# Reading a nanobody interface on a phage connector protein

## The two chains and the site

Let's start with the two molecules. The target is a phage gp6-like head-tail connector protein, part of the family that helps join a phage's head to its tail. The binder is a nanobody, a single antibody domain that reaches its target mainly through three loops, CDR1, CDR2 and CDR3.

Target sequence: MAITLDEMKKYLRVDFTDDDALIEKLMSEAKNRCLDILRIEADKKATLDTSSISNFDMALMYCVAYTYEHREDCDYKSLNLTLRALLYADREARF

Starting binder sequence: QVKLEESGGGSVQAGGSLRLSCAASGHISNTLGTGWFRQVPGKEREGVARIIPSYGITWYADSVRDRFTISQDNAKNTVYLQMNSLKLEDTAIYYCTLLLILSIDNDEVEIVWGQGTQVTVSS

Here is the predicted structure of the unmutated complex.
Amino acid sequence: MAITLDEMKKYLRVDFTDDDALIEKLMSEAKNRCLDILRIEADKKATLDTSSISNFDMALMYCVAYTYEHREDCDYKSLNLTLRALLYADREARF
Amino acid sequence: QVKLEESGGGSVQAGGSLRLSCAASGHISNTLGTGWFRQVPGKEREGVARIIPSYGITWYADSVRDRFTISQDNAKNTVYLQMNSLKLEDTAIYYCTLLLILSIDNDEVEIVWGQGTQVTVSS
């Protein structure tokens, strides 16, 4: 994973450590969610080099920020649509 | 309908600076983010910079990192691209884009493109 916990905390504006385990869990969940939207099969997720996916880190950061802020009231339909738009934006521009 | 209007393009000597602006008008209530692309005639478009204003998330192409800065004024529905230390290879038509959610229920999104503004860097 290209983005670190410390980098993610900077984007979330979190300067304490109490939520470190939560944020790491959200980062792992965000990676899986973005890979599912890209239609990466479950058995290929562990070996995929996401550095070749130019918008992946943006989508991951958005997903973590959204789920961290909306832990109890997450609108997953809106989240998934946003992630799909972010992950496919370069693809649409090239076509 | 959403419309984008770019401004701030022009000619500048290498090492100089320009600031591009992109003003959005129309119905923009479901904006996901904005970005800048550029295209040299006869070549493919390439992404330059993107911003998701909700969380201050930015992205830059490697060729412009540390020289270009994207920012957005949500109150004015305007995105800016500050271009510093310009090089000859930065010469291109620059397009702003806006990423919109058209319908959450129907899973519809749209990329809106501006008409482009020419940036020319000379030696």
């Amino acid at each position: 994973m290209a983005i670190t916990l410390d980098e993610m905390k900077k984007y979330l504006r979190v300067d304490f450590t109490d939520d470190d385990a939560l944020i790491e869990k959200l980062m792992s969940e965000a990676k899986n969610r973005c890979l599912d939207i890209l239609r990466i099969e479950a058995d290929k997720k562990a070996t995929l080099d996401t550095s070749s996916i130019s918008n992946f880190d943006m989508a991951l950061m958005y997903c973590v920020a959204y789920t961290y802020e909306h832990r109890e009231d997450c609108d997953y339909k809106s989240l998934n649509l946003t992630l799909r738009a972010l992950l496919y934006a370069d693809r649409e521009a090239r076509f | 309908q959403v419309k984008l209007e770019e401004s701030g393009g022009g000619s500048v000597q290498a090492g100089g600076s320009l600031r591009l602006s992109c003003a959005a008008s129309g119905h923009i209530s479901n904006t996901l983010g904005t970005g800048w692309f550029r295209q040299v005639p006869g070549k493919e478009r390439e992404g330059v910079a993107r911003i998701i204003p909700s969380y201050g998330i930015t992205w830059y192409a490697d060729s412009v990192r540390d020289r270009f800065t994207i920012s957005q004024d949500n109150a004015k529905n305007t995105v800016y691209l500050q271009m510093n230390s310009l090089k000859l290879e930065d010469t291109a038509i620059y397009y702003c884009t806006l990423l919109l959610i058209l319908s959450i229920d129907n899973d519809e999104v749209e990329i809106v493109w501006g008409q482009g503004t020419q940036v020319t860097v000379s030696s």

Binder residues are numbered straight along the chain shown, not by an antibody scheme. Every structure here is a computed model, and every shift in binding is a computed estimate based on such models; nothing has been measured.

The site is mostly helical, and much of it is greasy: target Met58, Met61, Tyr62, Leu81, Ala85 and Leu86. Around that lie charges, with Lys77 and Arg84 positive and Glu69 and Asp90 negative. In the starting model, CDR2 covers the greasy part, with binder Ile52 on Met58, Tyr62 and Leu86, and binder Ile57 on Tyr11, Met58, Met61 and Tyr62. Binder Arg50 pairs with Asp90. CDR3 runs along Lys77, Leu81, Arg84 and Ala85.

Each mutant is built on the working design, which changes only when I say so.

## The outer part of CDR3, and CDR1

We begin in CDR3 with a single replacement, Ile104 to Val. Predicted affinity is about level, and the working design stays. Ile104 rests on target Lys77; Val104 does too, and also reaches Leu81. Both side chains are greasy and similar in size, which probably explains the small effect.

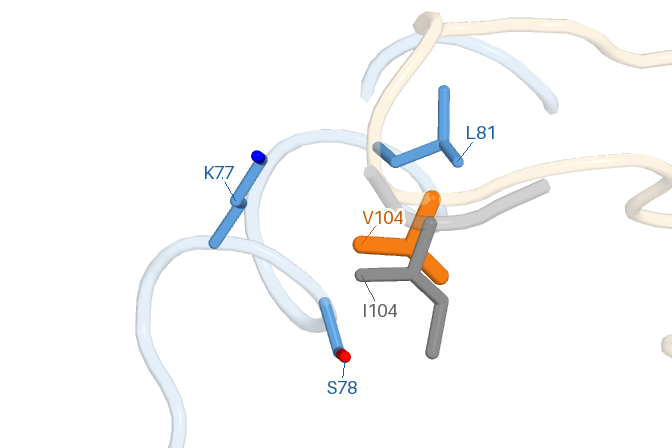
Close-up of Ile104 to Val, with the old side chain gray, the new one orange and target Lys77, Ser78 and Leu81 in blue. These views use one predicted model apiece and draw its polar contacts as dashes; some don't hold up in repeat predictions, and the text doesn't count them.

The next mutant carries two CDR3 replacements, Leu99 to Tyr and Asp105 to Met. It is predicted to bind worse, so neither is kept. Leu99 sits against target Ala85, while Asp105 forms a salt bridge with Lys77. The model finds no reliable placement for the mutant, so there are no new contacts to read. Met cannot carry the negative charge that Lys77 attracts, a plausible part of the loss, but the bulkier Tyr99 may matter as well.

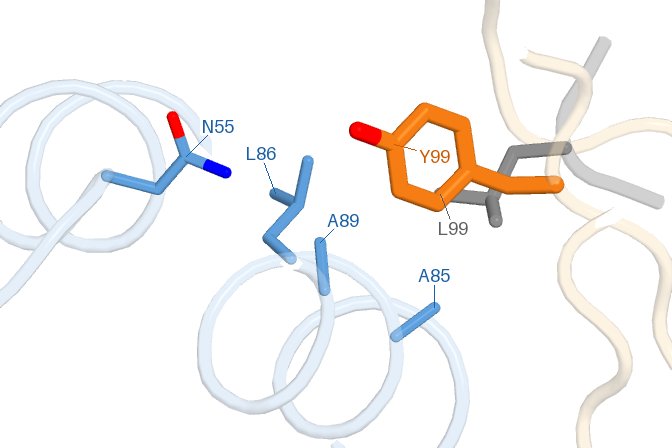
Close-up of Leu99 to Tyr, with target Asn55, Ala85, Leu86 and Ala89.

Over to CDR1, and Asn30 to Arg. The predicted effect is close to nil, and the replacement is not carried forward. Neither Asn30 nor Arg30 holds a lasting contact with the target here. A positive charge with no partner probably has little to offer.

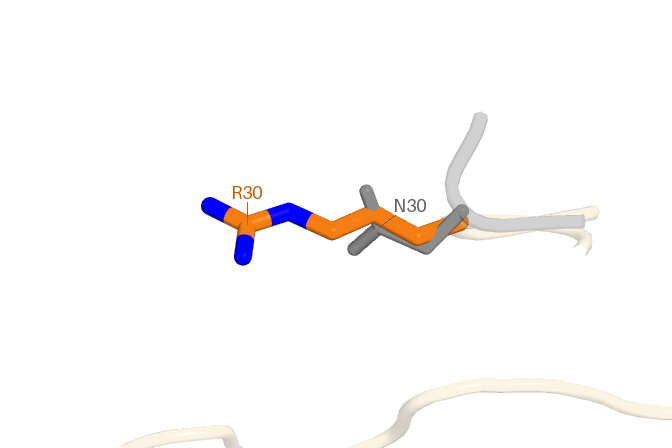
Close-up of Asn30 to Arg, with no target residue close enough to be drawn.

Now a triple mutant: Arg50 to Trp in CDR2, with Ser103 to Thr and Asp105 to Lys in CDR3. It is expected to be a weaker binder, and the working design is unchanged. Arg50 had a hydrogen bond to target Asn55 and a salt bridge with Asp90; Asp105 had its salt bridge with Lys77; Ser103 only grazed Leu81. Again the mutant has no dependable pose. Losing two charge pairs together is a likely reason, though the model cannot divide the blame among the three.

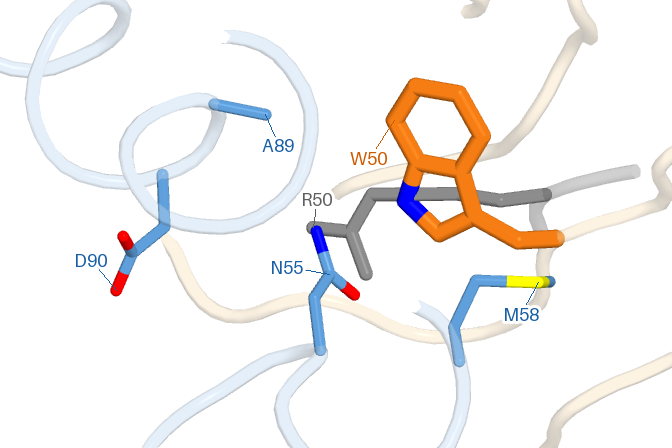
Close-up of Arg50 to Trp, with target Asn55, Met58, Ala89 and Asp90.

## The inner part of CDR3, and CDR1 again

Further along CDR3 we try Asp107 to Glu. Predicted affinity rises, and Glu107 joins the working design. Asp107 met target Arg84 only through a backbone hydrogen bond; Glu107 forms a salt bridge with it. Both are acids, but Glu is one carbon longer, which may help its charge reach Arg84. The new model does lose the salt bridge between binder Arg50 and Asp90, so the gain comes in spite of that.

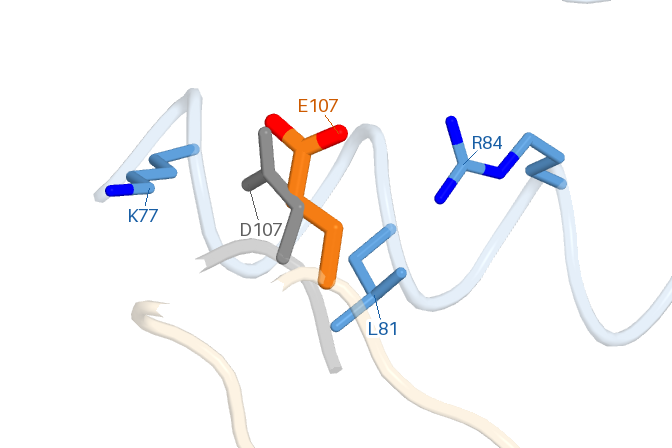
Close-up of Asp107 to Glu, with target Lys77, Leu81 and Arg84.

Staying in this stretch, we take Ile111 to Arg. The mutant is predicted to bind about as well as the working design, which stays as it was. Ile111 lies against target Ala89 and Glu92; Arg111 keeps Ala89 and makes a salt bridge with Glu92. A charge pair has been gained, but contacts elsewhere shift both ways, with binder Leu32 losing Leu86 for one. Those changes may roughly cancel.

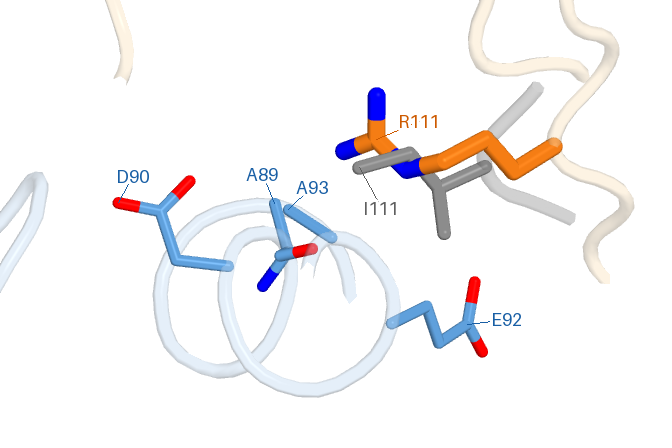
Close-up of Ile111 to Arg, with target Ala89, Asp90, Glu92 and Ala93.

The same Arg111 now comes with two CDR1 replacements, Asn30 to Arg and Gly33 to Met. This mutant is predicted to bind far better, and all three replacements enter the working design. Arg30 now has a hydrogen bond to target Tyr62. Gly33, which has no side chain to offer, gives way to a Met that lies on Met58 and Leu86. Arg111 pairs with Asp90 this time, and binder Arg50 regains its own salt bridge with Asp90. Arg111 alone left the prediction level, and so did Arg30 alone on the starting design. That points toward Met33, whose greasy side chain suits this patch, but Met33 is never tested by itself, and the three may work together.

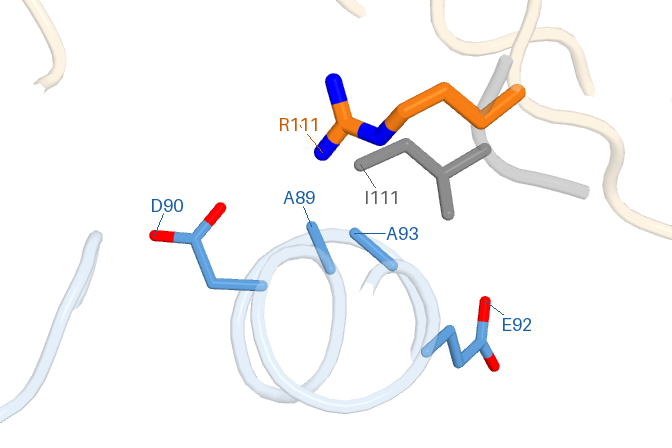
Close-up of Ile111 to Arg in the triple mutant, with target Ala89, Asp90, Glu92 and Ala93.

## CDR2, with CDR3 alongside

Three replacements come next: Ser54 to Asp and Ile57 to Leu in CDR2, and Ser103 to Gly in CDR3. Together they bring a predicted loss, and none is kept. Asp54 gains a hydrogen bond to target Tyr62, which Ser54 hardly met. Leu57 keeps Tyr11, Met61 and Tyr62 but gives up Met58, and binder Met33 also lets go of Met58. Gly103 touches nothing steadily. The thinner cover over greasy Met58 may outweigh the new hydrogen bond, though no single replacement can be blamed.

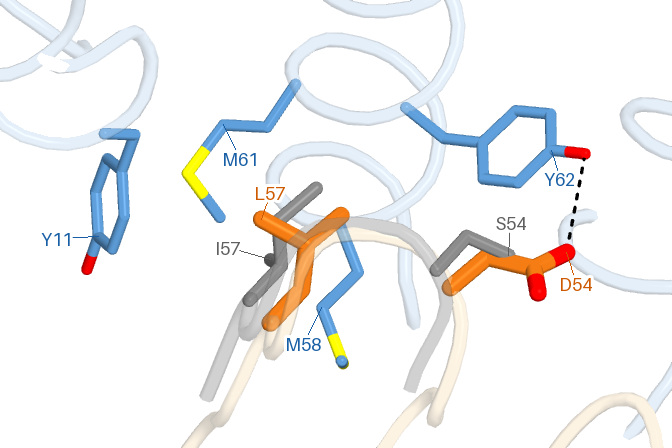
Close-up of Ile57 to Leu and Ser54 to Asp, with target Tyr11, Met58, Met61 and Tyr62.

Back in CDR3, a mutant places two Trp residues, Asp105 to Trp and Arg111 to Trp. The predicted effect is negative, and the working design holds. Trp105 still rests on target Lys77, but without a salt bridge. Trp111 covers Ala89, Glu92 and Ala93, yet no longer pairs with Asp90. Here added surface seems not to make up for two lost charge pairs, although which position matters more stays open.

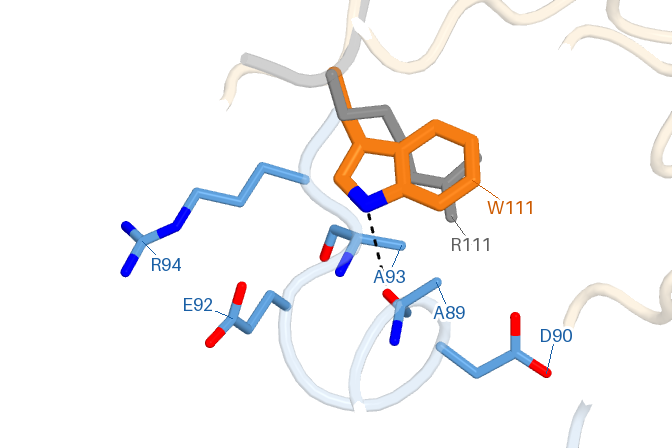
Close-up of Arg111 to Trp, with target Ala89, Asp90, Glu92, Ala93 and Arg94.

Another pair in the same loop: Asn106 to Arg and Arg111 to Val. The prediction barely moves, and both are left behind. Residue 106 has no steady contact before or after. Val111 loses the salt bridge with target Asp90 and puts nothing lasting in its place. Binder Arg50 still pairs with Asp90, so the Arg111 pair may be partly redundant.

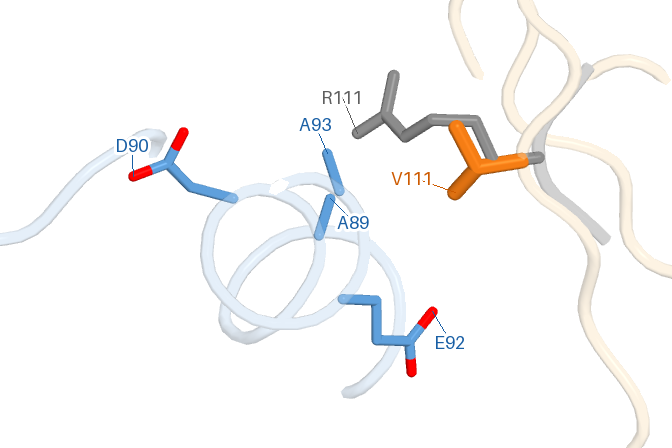
Close-up of Arg111 to Val, with target Ala89, Asp90, Glu92 and Ala93.

In CDR2, we look at Ser54 to Ala. Predicted affinity is essentially the same, and Ser54 remains. Either side chain only brushes target Tyr62. Ala lacks the hydroxyl of Ser, but that group was making no hydrogen bond to the target, so little is probably lost.

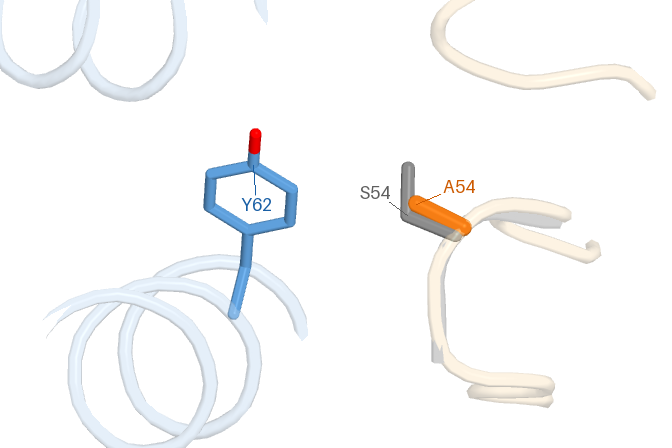
Close-up of Ser54 to Ala, with target Tyr62.

Position 104 returns, now as Ile104 to Gln. The mutant comes out nearly even with the working design, and is not adopted. Ile104 covers target Lys77 and Ser78, whereas polar Gln104 has no steady contact. The model also loses the salt bridge from binder Asp105 to Lys77 and the hydrogen bond from Arg30 to Tyr62. Meanwhile, binder Asn106 gains hydrogen bonds to Thr82 and to the backbone of Ser78, which may offset the losses.

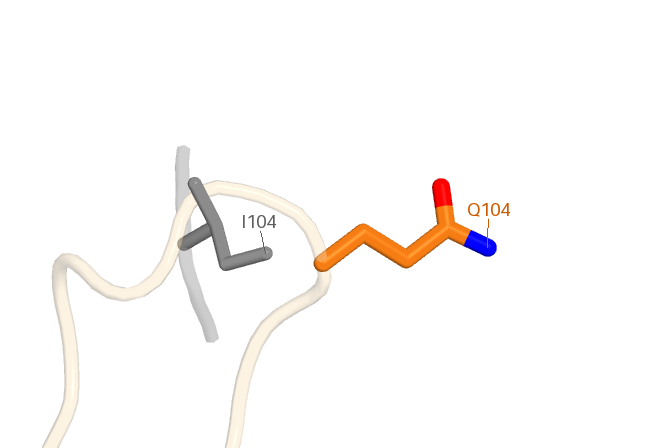
Close-up of Ile104 to Gln, with the old binder laid onto the new pose and no target residue close enough to be drawn.

Three replacements together: Arg30 to Trp, Ile52 to Leu and Ile104 to Met. Again there is no clear predicted change, and the working design stands. Trp30 trades its hydrogen bond to target Tyr62 for contact with Thr82. Leu52 keeps all three partners, Met58, Tyr62 and Leu86. Met104 leaves Lys77 for Leu81 while holding Ser78. Each new side chain can still make greasy contact, which may be why the total hardly shifts.

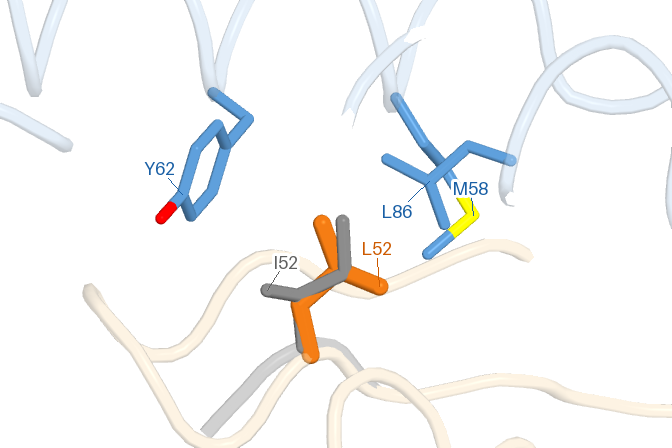
Close-up of Ile52 to Leu, with target Met58, Tyr62 and Leu86.

The same CDR2 position, alone this time: Ile52 to Tyr. It is predicted to bind far worse, and Ile52 stays. Ile52 sits on target Met58, Tyr62 and Leu86, in the middle of the greasy patch. With Tyr52 the model has no trustworthy pose. Tyr is much larger than Ile or Leu and carries a polar hydroxyl, so it probably fits poorly here.

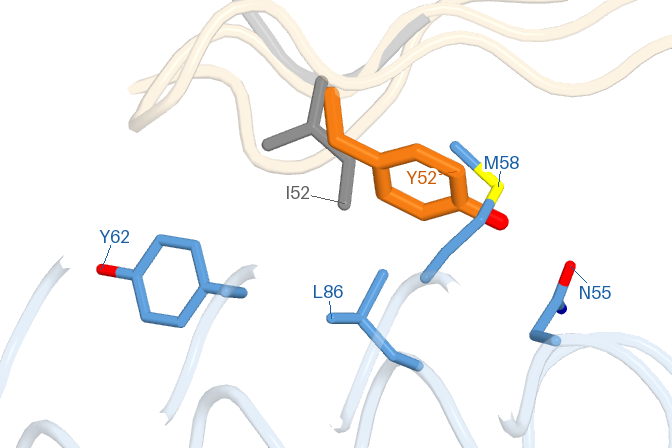
Close-up of Ile52 to Tyr, with the mutant laid onto the earlier design's pose and target Asn55, Met58, Tyr62 and Leu86.

## Where CDR1 meets CDR2

Now one replacement in each loop, Leu32 to Val in CDR1 and Gly56 to Asn in CDR2. This mutant is expected to be a stronger binder, and both replacements are carried forward. Leu32 touches target Thr82 and Leu86; the smaller Val32 keeps only Leu86. Asn56, like Gly56, just grazes Tyr11. The added contacts are at neighbors: Met33 reaches Asn55, Ser54 settles on Tyr62 and Ile101 on Leu81. A smaller side chain at 32 may let the loops settle closer, but the two replacements are not separated.

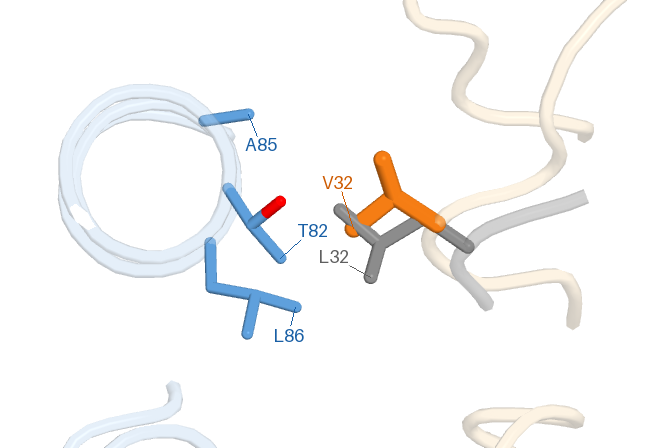
Close-up of Leu32 to Val, with target Thr82, Ala85 and Leu86.

Finally, Ile57 to Met in CDR2. Predicted affinity falls, and Ile57 stays. Met57 touches the same four target residues as Ile57: Tyr11, Met58, Met61 and Tyr62. The one listed loss is binder Met33 coming away from Met58. The contacts explain little of this result, though Met's more flexible chain may pack less firmly than Ile.

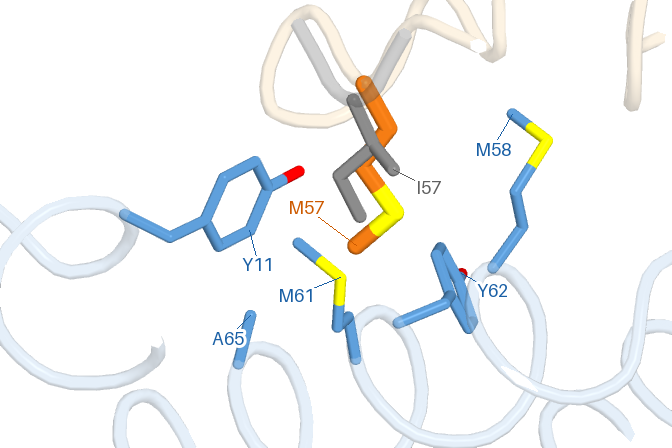
Close-up of Ile57 to Met, with target Tyr11, Met58, Met61, Tyr62 and Ala65.

## The finished interface, and what this target wants

The overall best is therefore the working design that holds Arg30, Val32, Met33, Asn56, Glu107 and Arg111. It is predicted to bind far better than the starting nanobody.

Final binder sequence: QVKLEESGGGSVQAGGSLRLSCAASGHISRTVMTGWFRQVPGKEREGVARIIPSYNITWYADSVRDRFTISQDNAKNTVYLQMNSLKLEDTAIYYCTLLLILSIDNEEVERVWGQGTQVTVSS

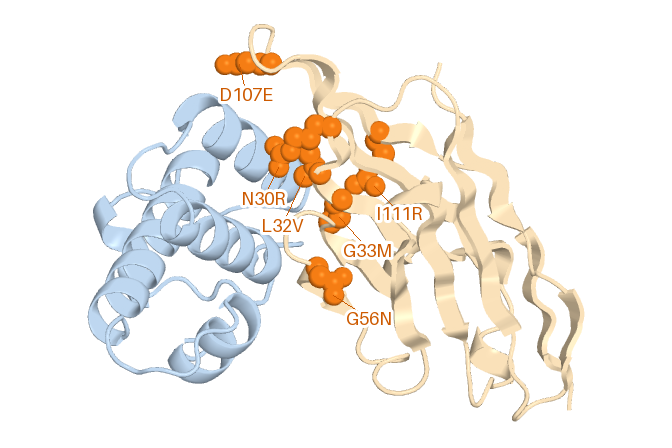
The whole final complex, with the target pale blue, the binder pale orange and the side chains that differ from the start shown as orange spheres.

So what do the predictions favor? First, compact greasy side chains over target Met58, Tyr62 and Leu86. Position 52 carries much of this: Ile serves well, Leu is tolerated in company, and Tyr is strongly disfavored. Position 57 favors Ile; Met is predicted to be worse, and so is a mutant containing Leu. Met33 and Val32 add to the same patch, though each arrived with other replacements.

Second, acids in CDR3 facing the target's positive charges. Glu107 opposite Arg84 has the clearest support, as it was tested alone. At 105, Asp opposite Lys77 looks worth keeping: Met, Lys and Trp all appear in weaker mutants, but always with other changes, and two models without this salt bridge hold level. Arg50 opposite Asp90 deserves similar care, on similarly mixed evidence.

Third, some positions are forgiving. Position 104 accepts Val or Gln, and Met in company. Position 54 accepts Ala. Position 30 gains nothing from Arg alone, and position 111 gives level predictions with Ile, Arg or Val, so their salt bridges and hydrogen bonds should not be given too much credit. What the predictions advise against is bulk in the middle of the greasy patch, and trading away several charge pairs at once.